# Nanobody substitutions against a Bifidobacterium HTH cro/C1-type protein

An aspartate on a helix, one turn from an arginine, marked the site that this nanobody faced on an HTH cro/C1-type domain-containing protein from Bifidobacterium. Every structure and binding verdict here came from computation, not experiment.

Target sequence, possibly one domain of the protein: MIKQTKLDEQSIAIADAVKAEAARVGVSGKRLAQDIGRDRNYIYERFRYEKPFDTNDLSIIAKSLGISLESLFQSATFGQQIHRAFAPTQVRAA

Starting nanobody: QVQLVESGGGLVQVGGSLRLSCVVSGSIDFLGLVGWYRQAPGKRREMVADILALGSTDYAGSVKGRFTISRDNAKKTSYLQMNNVKPEDTGVYYCRLRRFGSYWGQGTQVTVSS

Backbone model:
């Protein structure tokens, strides 16, 4: 069964932050899943915005990547700012 | 300010064993991705092995089955156990910590003699 999910914008931003922070460290979703004790499909479902990361996920992911949970949320906030700057660019490019 | 210090290098006979250590100091709570890299003269620095904070490992094909990376998070230390060493294992071995950038040690020489 294929789940179609409408994650809210914050959940999407958090998933994008996990992708970005993993990429900065050079860690694939597969390696991240292995390190936190999850099946790789668990990670990729979240990367595809099919399911949200929960708070326990974010805590252990931050540990796995060697960053603070605060840094992860800051990454999510920054990603939303970048997305807004590009999405409505014709009138309010920053 | 994060500092990495490698130790345990030296001369080892072909087929022998050697254990390298990397101690990380500074104001960090957790080590993220810790890796070992090596560089022979005239060659590029190459990945040997790395280990994530919760224990998952990855190895270059040339060392798989012979080398073992491990870590002790309480001591902020990573280890590279080198078994059945070969002449091509000769080089300077560097420890690397990946976080918001890369931190490198100064390296430790490993020389495999026949």
């Amino acid at each position: 069964m294929i789940k179609q999910t409408k994650l809210d914008e914050q959940s999407i931003a958090i998933a994008d932050a996990v992708k970005a922070e993993a990429a900065r460290v050079g860690v694939s979703g597969k390696r991240l899943a292995q390190d936190i004790g999850r099946d790789r499909n668990y990670i990729y479902e979240r990367f595809r915005y099919e399911k949200p990361f929960d708070t326990n996920d974010l805590s252990i992911i931050a540990k796995s990547l060697g960053i603070s949970l605060e840094s992860l949320f800051q990454s999510a906030t920054f990603g939303q700012q970048i997305h807004r700057a590009f999405a409505p660019t014709q009138v309010r490019a920053a | 300010q994060v500092q990495l210090v490698e130790s345990g290098g030296g001369l080892v006979q072909v087929g022998g064993s050697l254990r390298l250590s990397c101690v990380v100091s500074g104001s960090i709570d957790f080590l993220g991705l810790v890796g070992w890299y090596r560089q022979a003269p005239g060659k590029r620095r190459e990945m040997v092995a790395d280990i994530l904070a919760l224990g998952s490992t990855d190895y270059a094909g040339s060392v798989k089955g012979r080398f073992t990376i491990s870590r002790d998070n309480a001591k902020k230390t990573s280890y590279l156990q080198m078994n059945n060493v070969k002449p091509e294992d000769t080089g300077v071995y560097y420890c690397r910590l990946r976080r918001f950038g890369s931190y490198w040690g100064q390296g430790t020489q490993v020389t495999v003699s026949s």

Numbering is sequential along each chain and follows no antibody scheme. At the start, binder residues 52 to 56 in CDR2 lay against target R31, D35 and their neighbors, while CDR3 reached target R24, V25 and G66. Each design put one binder substitution into the parent, the best design up to that point.

## 1. R99->Q

R99->Q was predicted to bind more tightly than the parent and was kept. In CDR3, glutamine preserved arginine's hydrogen bond to the backbone of target G66 and added packing against that residue. A shorter, neutral side chain may have fitted this loop more closely. The gain came although binder L33 lost contact with target V25, and binder R98 lost its bond to the target R24 backbone.

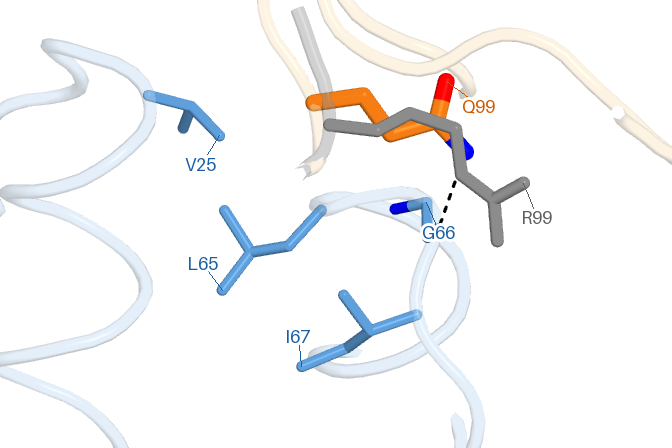
R99->Q beside target V25, L65, G66 and I67, with the old side chain gray, the new one orange and target residues blue. Only one of the repeated predictions is pictured each time, with dashes for its possible hydrogen bonds; a bond that most other predictions lack is treated as absent in the text.

## 2. R98->T

The computed verdict on R98->T was a probable loss in affinity, so it was dropped. In the parent, this CDR3 arginine packed against target V25 and hydrogen-bonded to its backbone. Threonine kept only the packing, presumably because it was too short to reach the carbonyl.

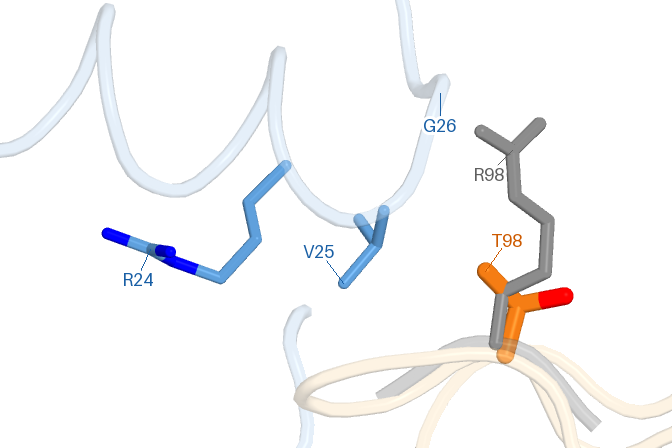
R98->T beside target R24, V25 and G26.

## 3. T57->R

After T57->R, predicted affinity was about the same, and the parent stayed. Both side chains at this CDR2 position merely grazed target R31, which probably left the added charge with little to act on.

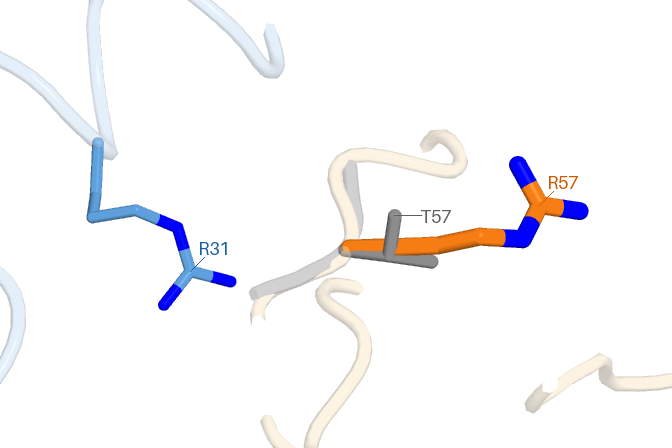
T57->R beside target R31.

## 4. R98->P

With R98->P, the binder was expected to underperform the parent, and the design was set aside. Proline still rested on target V25 but had no donor for the backbone hydrogen bond. Binder S56 also lost its backbone bond to target R31 and its packing on Q34, and binder Q99 lost its bond to target G66.

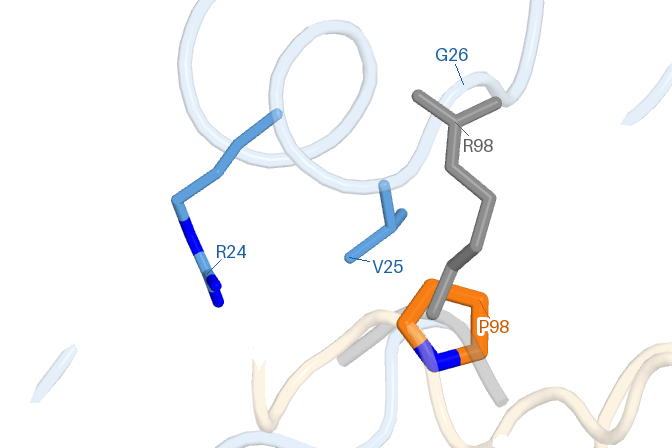
R98->P beside target R24, V25 and G26.

## 5. F100->I

The prediction for F100->I was favorable, and it joined the parent. In CDR3, phenylalanine had packed against target I67, whereas isoleucine only brushed R24, G66 and I67, so local contacts did not explain the gain. Changes elsewhere may have contributed: binder G32 formed a backbone-to-backbone hydrogen bond with target S64, and binder S56 bonded to target Q34, although binder Q99 lost its bond to G66.

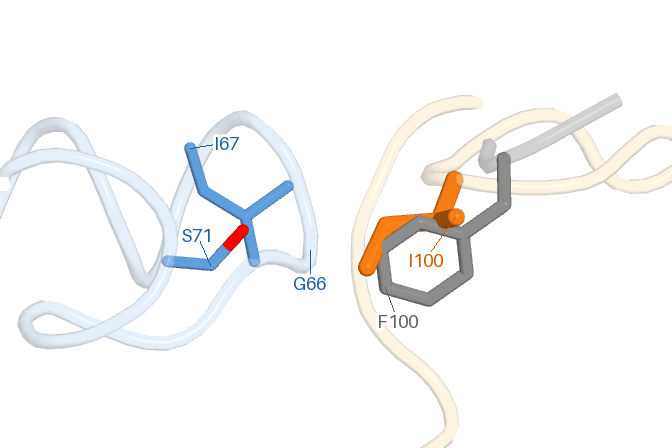
F100->I beside target G66, I67 and S71.

## 6. L52->W

L52->W was predicted to bind far more loosely and was rejected. This CDR2 leucine had nestled against target V27, R31 and D35. With tryptophan, no reliable placement of the binder emerged, suggesting that the ring system was too large for the space.

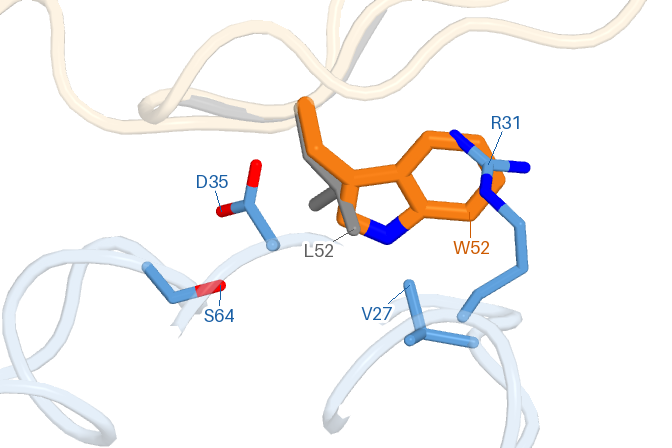
L52->W beside target V27, R31, D35 and S64, with the variant laid onto the parent's pose.

## 7. D58->Y

D58->Y brought a large loss in computed affinity and was discarded. Both residues at this CDR2 position made only marginal contact with target R31. Binder F30 gained packing on target G66, but binder G32 lost its bond to target S64, and binder S56 lost hydrogen bonds to target R31 and Q34. Removing a negative charge near R31 may have mattered, though the direct contacts did not account for so large a drop.

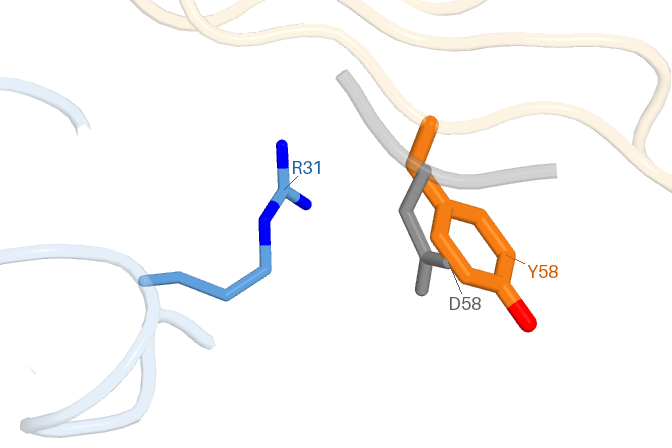
D58->Y beside target R31.

## 8. R98->H

After R98->H, modelled affinity was lower, so arginine stayed. Like threonine and proline, histidine packed against target V25 without bonding to its backbone. That shared loss pointed to a need for arginine's long, flexible hydrogen-bond donor.

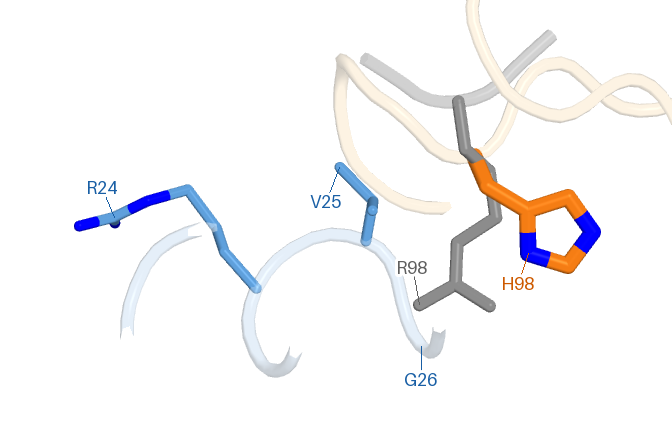
R98->H beside target R24, V25 and G26.

## 9. L52->D

With L52->D, the binder was expected to fall far short of the parent, which was retained. No trustworthy pose remained in place of leucine's packing on target V27, R31 and D35. Aspartate might have paired with R31, but it removed nonpolar surface and put a like charge near D35. Together with tryptophan, it suggested that both shape and nonpolar character mattered.

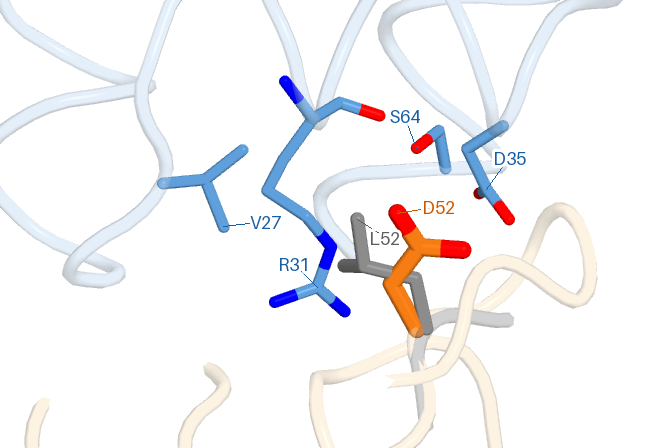
L52->D beside target V27, R31, D35 and S64, with the variant laid onto the parent's pose.

## 10. L54->I

The prediction for L54->I was strongly unfavorable, and leucine was kept. In CDR2, it had packed against target D35, I36, I60 and S64 while its backbone hydrogen-bonded to D35. The isoleucine design could not be placed with confidence. Since these residues are isomers, branching next to the backbone probably spoiled either the fit or the loop's shape.

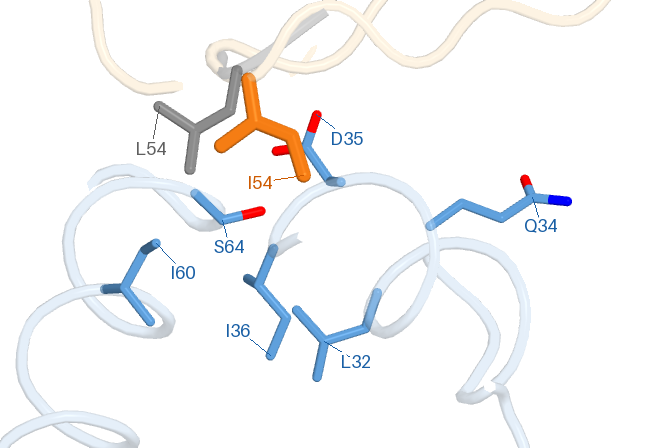
L54->I beside target L32, Q34, D35, I36, I60 and S64, with the variant laid onto the parent's pose.

## 11. Q99->Y

Q99->Y was predicted to bind much more weakly and was not carried forward. Tyrosine packed on target G66 as glutamine had, but hydrogen bonds from binder G32 to target S64 and from binder R98 to target V25 disappeared. The bulky ring may have shifted the binder, consistent with glutamine also having been preferred to the longer arginine.

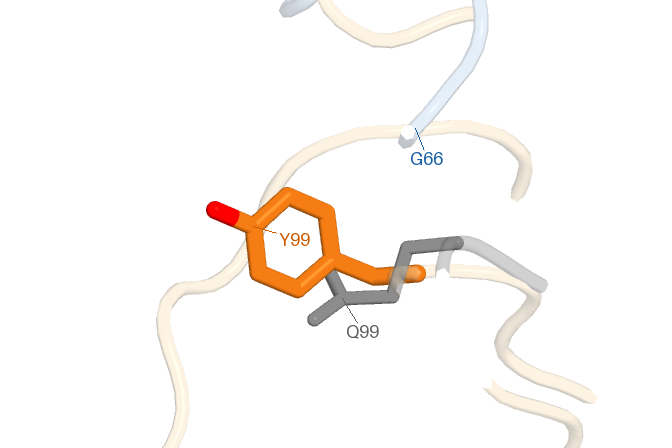
Q99->Y beside target G66, with the parent laid onto the new pose.

## 12. L52->Y

The computed verdict on L52->Y was a large loss in affinity, and it was dropped. Again no dependable pose emerged. The space among target V27, R31 and D35 appeared to suit a medium-sized aliphatic side chain over either aromatic residue or the small acid.

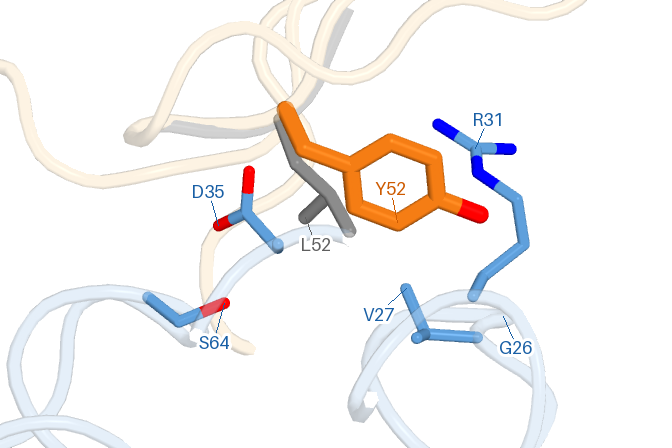
L52->Y beside target G26, V27, R31, D35 and S64, with the variant laid onto the parent's pose.

## 13. I100->R

After I100->R, predicted affinity was higher, and the design became the parent. Isoleucine had hardly reached the target. Arginine formed a salt bridge with target E21, hydrogen-bonded to the S71 backbone and packed against R24 and I67. These contacts apparently outweighed the nearby positive charge of R24.

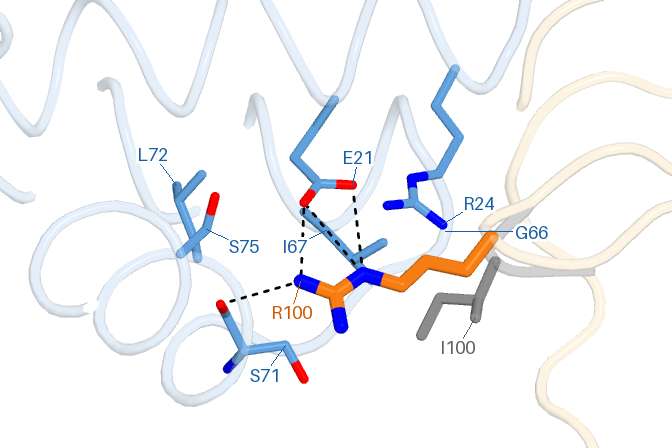
I100->R beside target E21, R24, G66, I67, S71, L72 and S75.

## 14. D50->S

With D50->S, the binder was expected to underperform the parent, so aspartate remained. Serine replaced this CDR2 residue's salt bridge to target R31 with hydrogen bonds, probably a poorer match for an arginine. Binder S56 also lost its bond to target Q34, and binder R100 its packing on target R24.

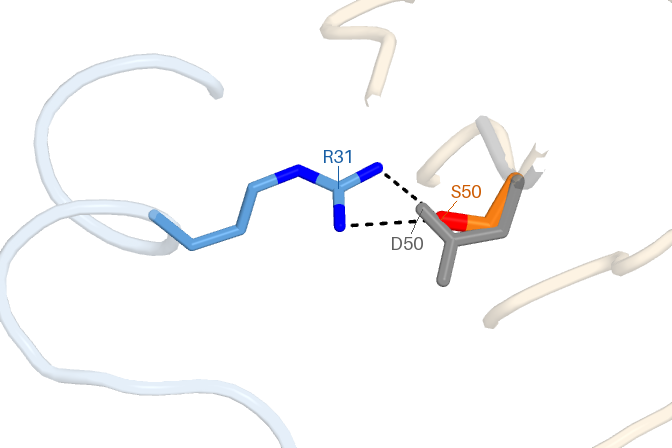
D50->S beside target R31.

## 15. G55->L

The prediction for G55->L was unfavorable, and glycine stayed. Leucine preserved this CDR2 position's backbone hydrogen bond to target D35 but added no packing. Contacts shifted elsewhere: binder S56 traded a bond to target Q34 for one to D35, and binder R100 left target I67, among other gains and losses. The loop may have needed glycine's backbone freedom.

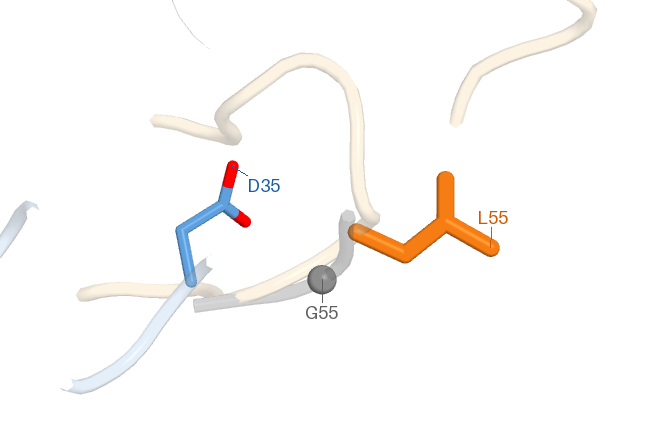
G55->L beside target D35.

## 16. A53->G

A53->G was predicted to bind more tightly and was kept. Alanine had packed against target S64, whereas glycine made backbone hydrogen bonds with both D35 and S64. Removing the methyl group plausibly let CDR2 settle closer. Binder L52 now reached target S64, binder S56 exchanged its bond to target Q34 for one to D35, and binder Q99 regained its bond to target G66. Binder G32 lost its bond to S64, and binder R100 its packing on target R24.

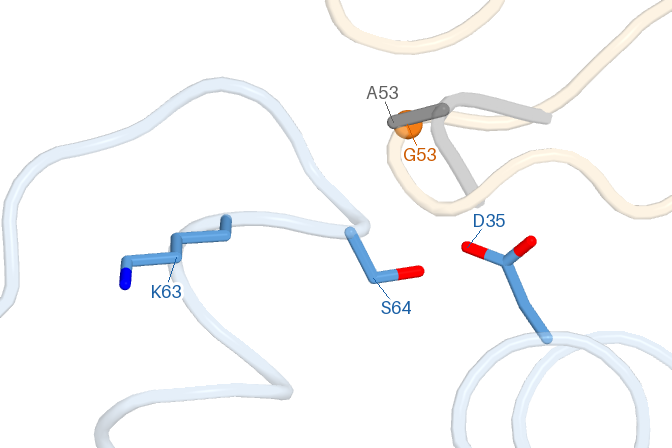
A53->G beside target D35, K63 and S64.

## The resulting design

The best design carried A53->G, R99->Q and F100->R, the last reached through isoleucine. It was predicted to bind far better than the starting nanobody, with a confidently modelled interface.

Final sequence: QVQLVESGGGLVQVGGSLRLSCVVSGSIDFLGLVGWYRQAPGKRREMVADILGLGSTDYAGSVKGRFTISRDNAKKTSYLQMNNVKPEDTGVYYCRLRQRGSYWGQGTQVTVSS

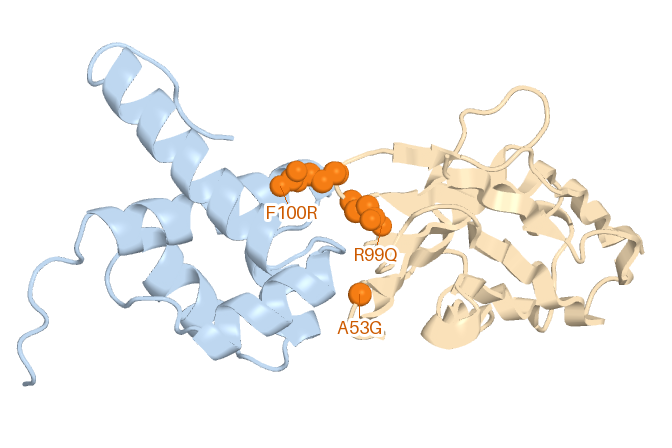
The final complex, with the target pale blue, the binder pale orange and side chains that differ from the start as orange spheres.

## What the predictions favored

The predictions favored a close-fitting CDR2, with the backbone of binder residues 53 to 56 hydrogen-bonded to target D35. That meant glycines at 53 and 55, leucine at 52 against target V27 and R31, and leucine at 54 against target I36 and I60. Binder D50 supplied the preferred countercharge for target R31.

In CDR3, they favored arginine at 98 to reach the target V25 backbone, glutamine at 99 against target G66, and arginine at 100 to pair with target E21.

The substitutions to avoid most, by prediction, were aromatic or acidic residues at binder position 52, isoleucine at 54, and tyrosine at 58 or 99. Shortening R98, replacing D50 with serine or adding bulk at 55 carried smaller predicted costs, while position 57 tolerated arginine without benefit.